# Review of a minibinder against a type-4 uracil-DNA glycosylase

The target was a type-4 uracil-DNA glycosylase from Burkholderiales.

Target sequence: MATTKHTSKRASKQTTKPTSQTEGETPAQPEVDPDQQPATLDDCRRCPLWANATQGVPGAGPRRAPIMMVGEQPGDKEDLQGLPFVGPAGALLDDALVEAGVGRKDVYVTNAVKHFKWTPRGKRRMHKTPAQREVDACRYWLDQELESVGAQVIVALGATALKAVLEDPKSRLQDAIGKVIEHGDRLVVATYHPSFALRAPDPETRHRAYAAIVAALQDAKKLAQRRK

Starting binder sequence: SLRELLAALDRRRDEVVEAMDRMAEEDDDDDEDDEGGFFGRILRARAGDAETPEDARLAEQWDAAKDTIRELNRLRREVEALL

In silico complex, binder last:
Amino acid sequence: MATTKHTSKRASKQTTKPTSQTEGETPAQPEVDPDQQPATLDDCRRCPLWANATQGVPGAGPRRAPIMMVGEQPGDKEDLQGLPFVGPAGALLDDALVEAGVGRKDVYVTNAVKHFKWTPRGKRRMHKTPAQREVDACRYWLDQELESVGAQVIVALGATALKAVLEDPKSRLQDAIGKVIEHGDRLVVATYHPSFALRAPDPETRHRAYAAIVAALQDAKKLAQRRK
Amino acid sequence: SLRELLAALDRRRDEVVEAMDRMAEEDDDDDEDDEGGFFGRILRARAGDAETPEDARLAEQWDAAKDTIRELNRLRREVEALL
């Protein structure tokens, strides 16, 4: 009794992983030191995201501003250009600022995480949500911005930003929208990240998300005017 | 002048960014597979798992561009501090 079975498939077998070490050296893992106190963002190795990002992206805006906006992380355009909110999410945010009557000169813009976290998709780099450990490590920079800029009002754009600003990984965006939250000497207003509005499945959801962003900016403007 | 130097640093950085964009756009192995496209090959090569010598050279070119951007950023900060 003969059993004939055709093997279906041949695997490509180019394996070029050189084991150049003889003493267990050099995996291709990035250097990480969460206790580092780097003087510049370019030298920061507090989390692993530095390795695959093009550069760290610092916040931008006036040296002091009444309002600070905090997003999640740099996107593809921001990573290459070294400026926050210069891609499509930034364009939507600019539209919302105009509609809310908030001038860019009154706002400092930054992200909770300063390095682009991404996975490949063909010729594109698709962002991934930062891990809490990465957010926590990057608070080293956000805390310095909060101190130096001196903003009385913080606008948290999305859940990652909210958790970073409130220092509470359990914060939920849905519980915060529409409220003014006291955190230390500052007031926090939370809303959707502009990318959520851009990726909304339908025009009604997009309009509601955009309107919520505009409303949060209007609230931030009023709060900043009352304080000083 | 220091302002002319700052502008020159910015132009050089823009040139490097444009070259990086061109590397991704001109790659002929455009595959919708997440790990088979340009950036997937860069990541694997940087992890020591390059499939081909061409992928290894591509990753080296990409890393050299990143290093150039970091150096230009350092120089830019030094110039700004003098203004």

All structures here were computed, not measured, so every effect on binding is a prediction.

## Helix 2 and the target's Trp118–Arg125 segment

The first variant was Phe39Asn/Leu43Phe/Arg46Met, all in the binder's helix 2. Phe39 had rested against the target's Trp118, Pro120, Lys123, Arg124 and Arg125, and Leu43 against its Asn52, Trp118 and Pro120. Arg46 had hydrogen-bonded to the target's Asn52 and the backbone of Ala51. With these substitutions, the binder was predicted to hold the target far less firmly than the starting design did. No reliable bound structure emerged. A small polar asparagine probably could not cover the surface that phenylalanine had, and a ring at 43 may have crowded it.

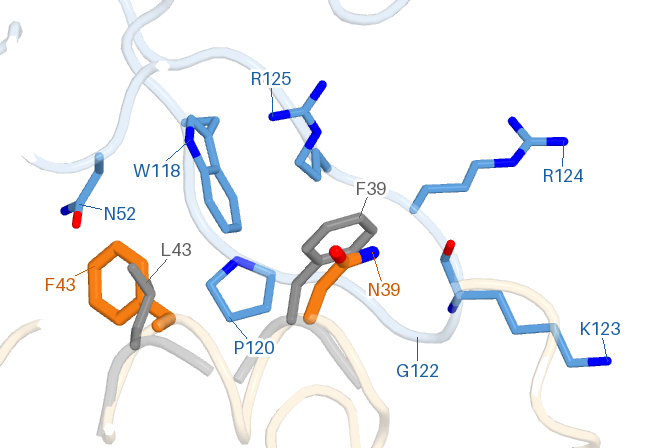
Phe39Asn/Leu43Phe near the target's Asn52, Trp118 and Pro120, with old side chains in gray, new ones in orange and target residues in blue. These views use one predicted model apiece and draw its polar contacts as dashes; some don't hold up in repeat predictions, and the text doesn't count them.

Asp27Met/Gly37Leu/Arg46Asp/Ile69Pro was also made from the starting design. The backbone of Asp27 had hydrogen-bonded to the target's Lys123, Gly37 had grazed its Gly122, Arg46 had bonded to its Ala51 and Asn52, and Ile69 had leaned on its Gln55. Predicted binding after this change was much weaker, and the binder's placement was uncertain. Proline lacks the backbone NH that a helix needs, so distortion of helix 3 was a plausible cause, though not an isolated one.

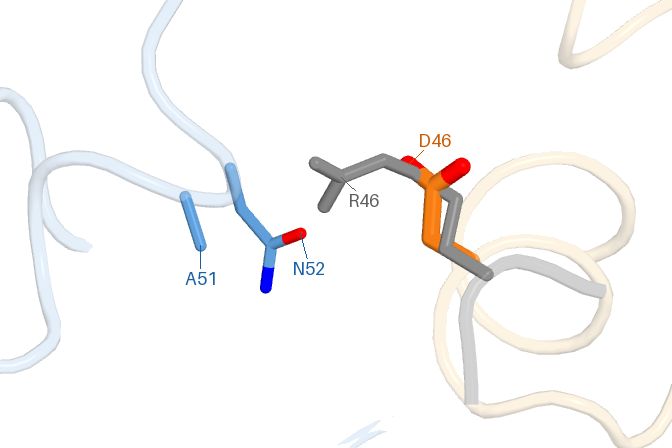
Arg46Asp beside the target's Ala51 and Asn52.

Met20Ile/Asp27Glu/Phe39Ile/Arg46Lys changed Met20, which had lain against the target's Leu80, together with the binder's contacts to Lys123, the Trp118 patch and Ala51–Asn52. Modeled binding under this set was impaired, and the binder shifted. Ile20 only brushed Leu80, Glu27 kept the backbone bond, and Lys46 found no lasting partner. Ile39 still met the target's Trp118, Pro120 and Lys123 and formed a backbone bond with Gly122, but no longer reached Arg124 or Arg125. This suggested that a branched aliphatic side chain only partly replaced the ring.

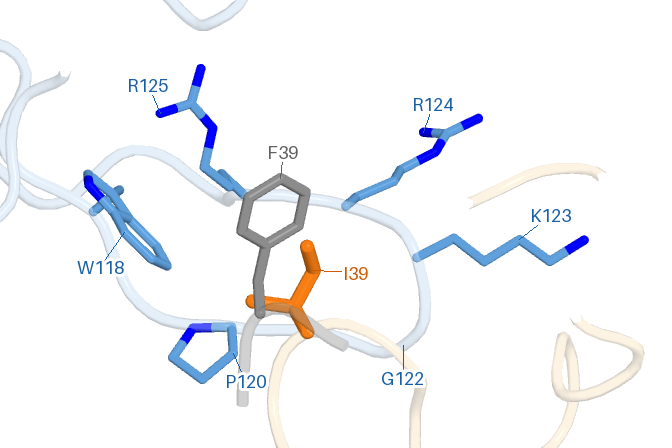
Phe39Ile among the target's Trp118, Pro120 and Gly122–Arg125.

In Val17Ile/Arg46Ile/Asp49Arg, the outgoing Val17 had touched the target's Leu80, Arg46 had bonded to its Ala51 and Asn52, and Asp49, in a loop, had no regular partner. With these substitutions, the binder was predicted to hold the target more firmly, and this became the best design so far. In a shifted pose, Ile17 reached the target's Gln81 as well as Leu80, and Arg49 lay against its Pro27. The longer side chains may have added useful packing. Ile46 made no persistent contact, so the hydrogen bonds of Arg46 were apparently dispensable in this combination.

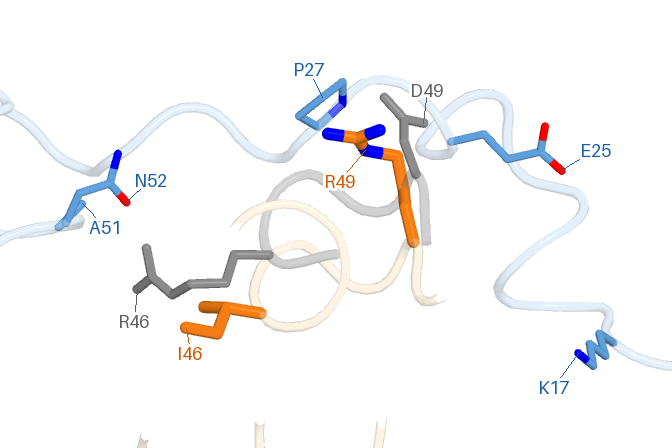
Arg46Ile/Asp49Arg with the target's Pro27, Ala51 and Asn52.

Phe39Arg/Arg49Glu/Lys66Arg/Ile69Phe was built on that design. Phe39 had covered the Trp118 patch, Arg49 had met the target's Pro27, Lys66 had met its Thr54, and Ile69 had skimmed its Gln55 and Leu80. Computed binding after this change was much weaker, with no dependable pose. Arginine at 39 would have brought positive charge toward the target's Lys123, Arg124 and Arg125, a likely penalty, although the other substitutions may have contributed.

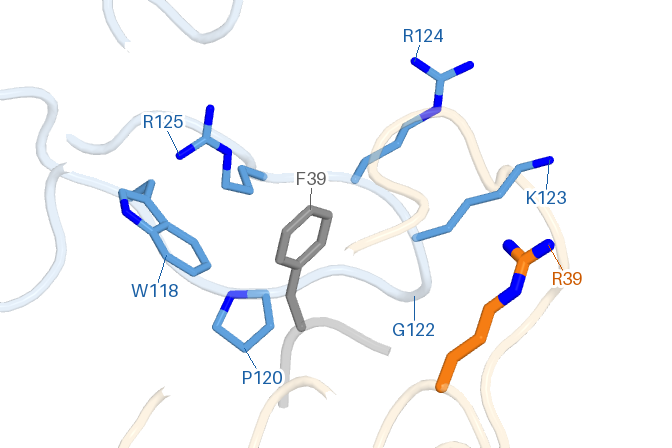
Phe39Arg with the target's Trp118, Pro120 and Gly122–Arg125.

## The Gln55 and Leu80–Gln81 surface and the Gly122 turn

Ile17Met/Asp30Trp/Asn73Ser replaced residues that had touched the target's Leu80 and Gln81 (Ile17), rested on its Lys123 (Asp30) and hydrogen-bonded to its Gln55 (Asn73). Predicted binding under these substitutions was impaired. Met17 and Ser73 kept their partners, but Trp30 did not engage the target. The binder moved, and the backbone bond between its Phe39 and the target's Gly122 disappeared. Removing an acidic residue beside Lys123 may have loosened the hold on this turn.

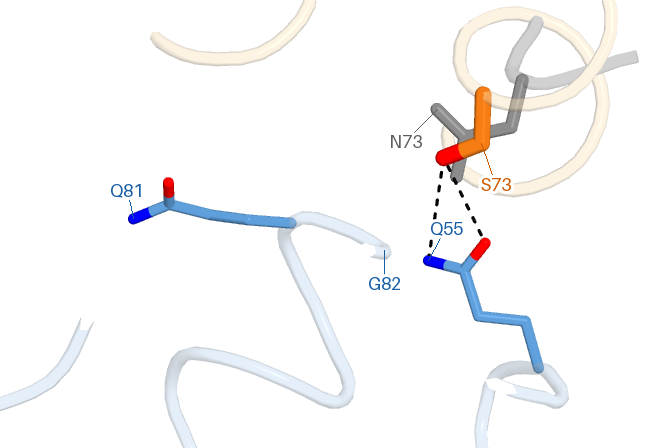
Asn73Ser near the target's Gln55, Gln81 and Gly82.

Arg13Lys/Gly37Ala altered Arg13, which had lain against the target's Gln81, and Gly37, which had grazed its Gly122. With this pair, the binder was expected to hold the target less firmly. Lys13 bonded to the Gln81 backbone, Ala37 pressed on Gly122, and the binder's Asp34 and Lys66 gained hydrogen bonds. However, the pose shifted, and both Phe38 and Phe39 lost their backbone bonds to Gly122. The added methyl group may have displaced the turn, at a cost the new contacts did not repay.

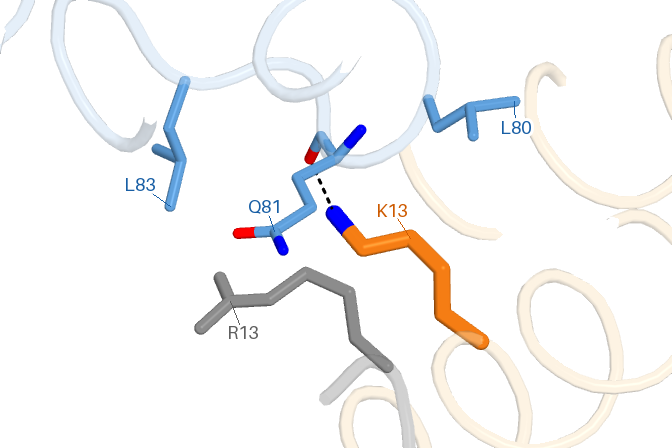
Arg13Lys near the target's Leu80, Gln81 and Leu83.

Phe39Asp/Ile69Gln exchanged the ring on the Trp118 patch and the isoleucine lightly touching the target's Gln55 and Leu80. Predicted binding after this change was far weaker, and no trustworthy complex was obtained. Although the patch was bordered by basic residues, it probably needed nonpolar cover for its tryptophan, proline and long side-chain stems more than it needed an opposite charge.

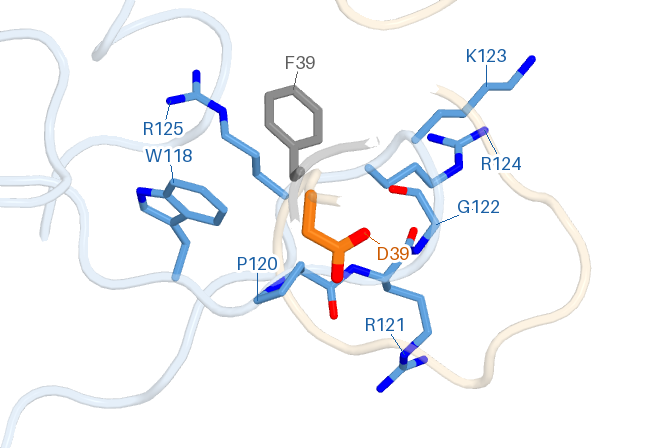
Phe39Asp with the target's Trp118 and Pro120–Arg125.

Arg13Thr/Ile17Tyr/Asn73His changed binder residues that had contacted the target's Gln81, its Leu80 and Gln81, and its Gln55, respectively. Modeled binding under this set was severely impaired, leaving the pose unresolved. Tyrosine and histidine may have been too bulky here, while threonine lacked arginine's reach. Their effects could not be separated.

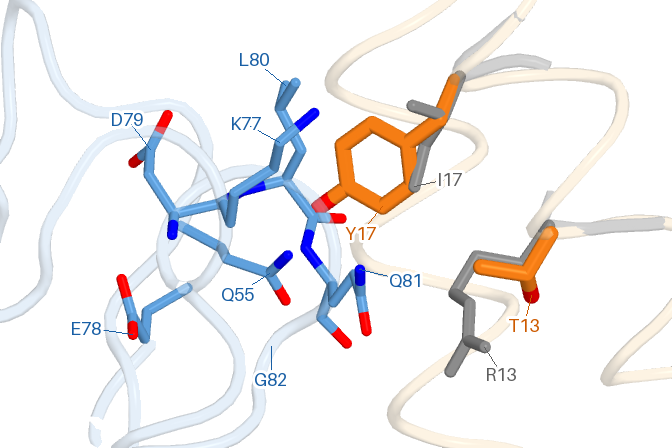
Arg13Thr/Ile17Tyr near the target's Gln55, Leu80 and Gln81.

## Helix 3 and the acidic loop

Leu58Met/Trp62Tyr changed helix 3 residues that had made no sustained contact with the target. With this pair, the binder was predicted to hold the target more firmly, and the variant became the best design so far. Neither new side chain engaged the target, but the pose shifted: the binder's Arg13 and Asn73 bonded to the target's Gln81 backbone, and Arg70 settled against its Thr54. The substituted residues' own contacts did not explain the gain, which may have come from repacking within the binder.

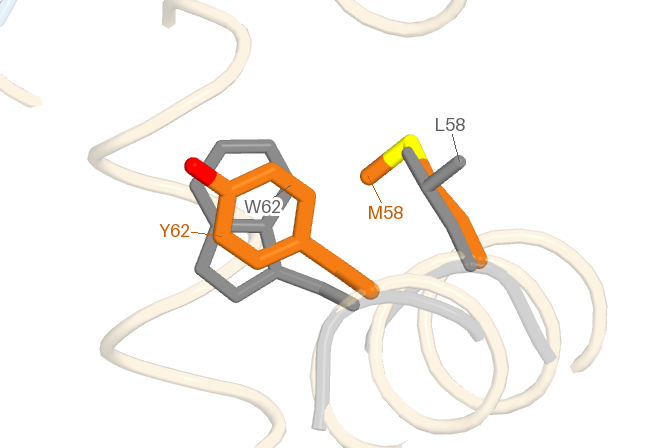
Leu58Met/Trp62Tyr, with no target residue close enough to be drawn.

Asp33Gly/Leu43Tyr/Arg70Tyr/Asn73Ala started from that design. Asp33 had brushed the target's Gly122, Leu43 had met its Asn52, Trp118 and Pro120, Arg70 had met its Thr54, and Asn73 had bonded to its Gln55 and Gln81. Computed binding after these substitutions was much weaker, with no credible placement. Alanine could not make asparagine's side-chain hydrogen bonds, and tyrosine at 43, like phenylalanine earlier, may have been too large.

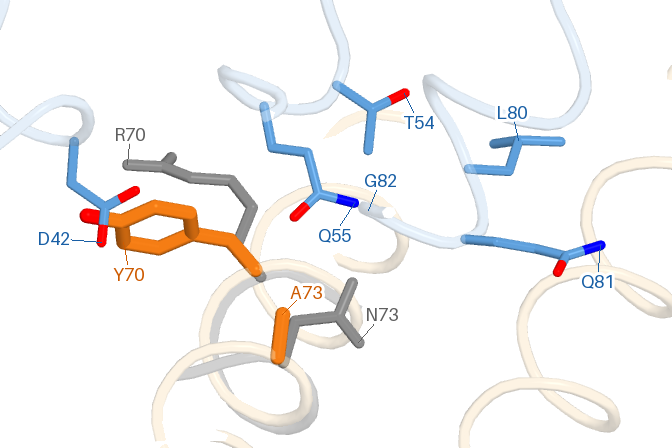
Arg70Tyr/Asn73Ala near the target's Asp42, Thr54, Gln55 and Gln81.

Asp33Ser/Phe38Leu involved two residues at the target's Gly122: Asp33 had grazed it, and Phe38 had shared a backbone hydrogen bond with it. Predicted binding under this pair was greatly impaired. Neither replacement held a contact, and the binder slid. Its Asp34 took up a bond to Gly122 and Leu43 moved onto the target's Lys123 and Arg124, while Phe39 left Trp118 and Pro120. Although Phe38 had bound through its backbone, its ring may have helped to position Phe39.

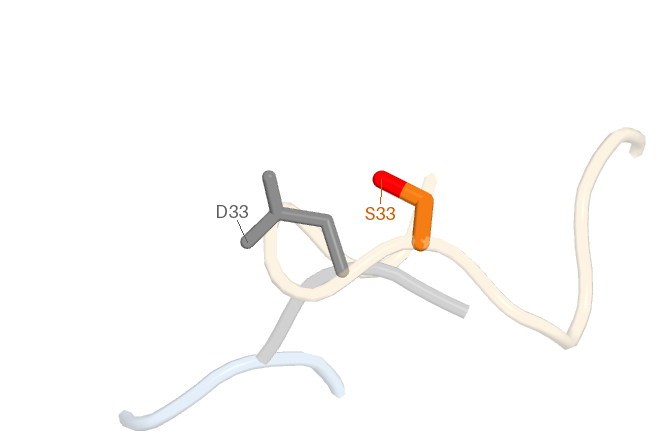
Asp33Ser, with no target residue close enough to be drawn.

Glu32Asp/Glu35Met changed loop glutamates that had lacked stable target partners. With this pair, the binder was predicted to hold the target about as firmly as before, and the substitutions were not kept. Asp32 stayed free and Met35 reached the target's Pro120 in a shifted pose. Ordering a flexible loop may have offset whatever that contact offered.

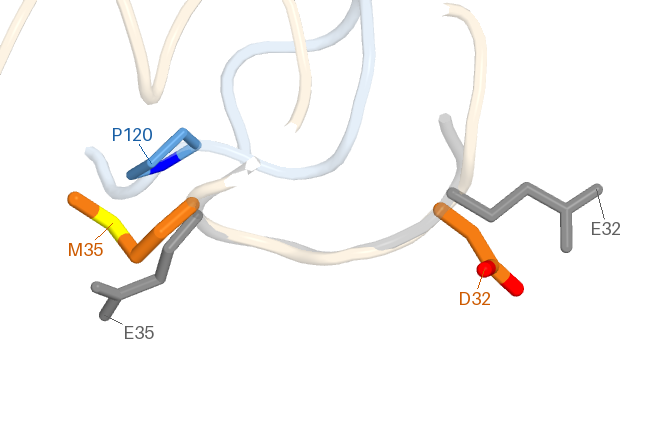
Glu32Asp/Glu35Met with the target's Pro120.

Glu32Asp/Glu35Asp/Phe39Glu changed the same unengaged glutamates along with Phe39, still on the Trp118 patch. Modeled binding after this change was far weaker, and the complex was poorly defined. Since the previous variant had tolerated changes at 32 and 35, exchanging the ring for a carboxylate was the likeliest cause.

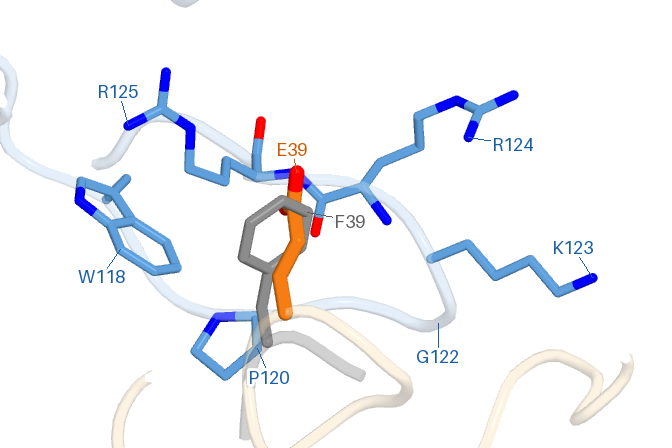
Phe39Glu with the target's Trp118, Pro120 and Gly122–Arg125.

Leu6Ile/Met20Gln/Asp27Ser/Ala65Leu replaced Met20, which had rested on the target's Leu80, Asp27, which by then only skimmed its Lys123, and the unengaged Leu6 and Ala65. Predicted binding under this set was improved, and the substitutions were kept. Gln20 and Ser27 touched those same partners lightly, while Ile6 and Leu65 remained out of contact. The binder's Asn73 packed against the target's Gln55 and moved its hydrogen bond from the Gln81 backbone to that of Leu80, and Arg70 stopped packing on Thr54. These small changes gave no clear explanation, though helix packing may again have mattered.

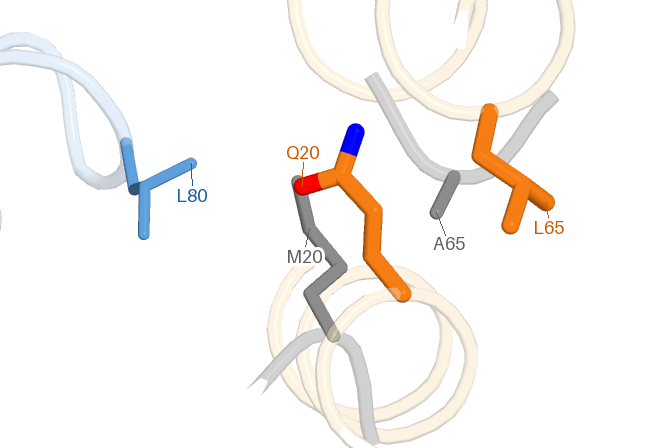
Met20Gln/Ala65Leu with the target's Leu80.

## The whole interface

That last variant was the best overall, with a confidently modeled interface and far stronger predicted binding than the start. It carried Leu6Ile/Val17Ile/Met20Gln/Asp27Ser/Arg46Ile/Asp49Arg/Leu58Met/Trp62Tyr/Ala65Leu.

Final binder sequence: SLRELIAALDRRRDEVIEAQDRMAEESDDDDEDDEGGFFGRILRAIAGRAETPEDARMAEQYDALKDTIRELNRLRREVEALL

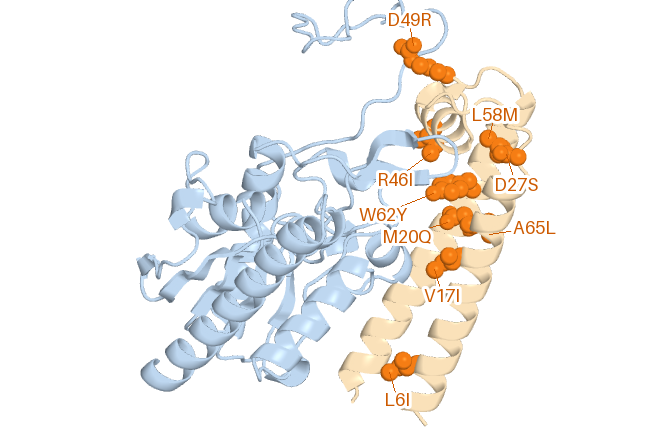
The final complex, with the target in pale blue, the binder in pale orange and side chains that differ from the start as orange spheres.

The predictions favored phenylalanine at binder position 39, spread across the target's Trp118, Pro120 and Lys123–Arg125, with Leu43 beside it. Every variant replacing either residue fared worse, though always alongside other substitutions. They also favored keeping Gly37 and Phe38, with backbone bonds from 38 and 39 to the target's Gly122. Nearby, the binder's Asp29 met the target's Lys123, and Asp34 formed a salt bridge with its Arg121.

On the adjoining surface, the models favored medium-sized aliphatic residues, Ile17 and Ile69, against the target's Leu80, and polar side chains around them. Arg13 bonded to the target's Gln81, Asn73 to its Gln55 and Leu80, Lys66 to its Ala51 and Arg70 to its Thr54, while Arg77 paired with its Asp42. The binder's Arg49 added packing on the target's Pro27. Arg46 and Met20 were replaceable, and positions away from the target merited exploring.

The predictions argued against polar or charged residues at 39, aromatic rings at 17, 43 or 69, proline within helix 3, and new contacts gained at the expense of the backbone bonds to the target's Gly122.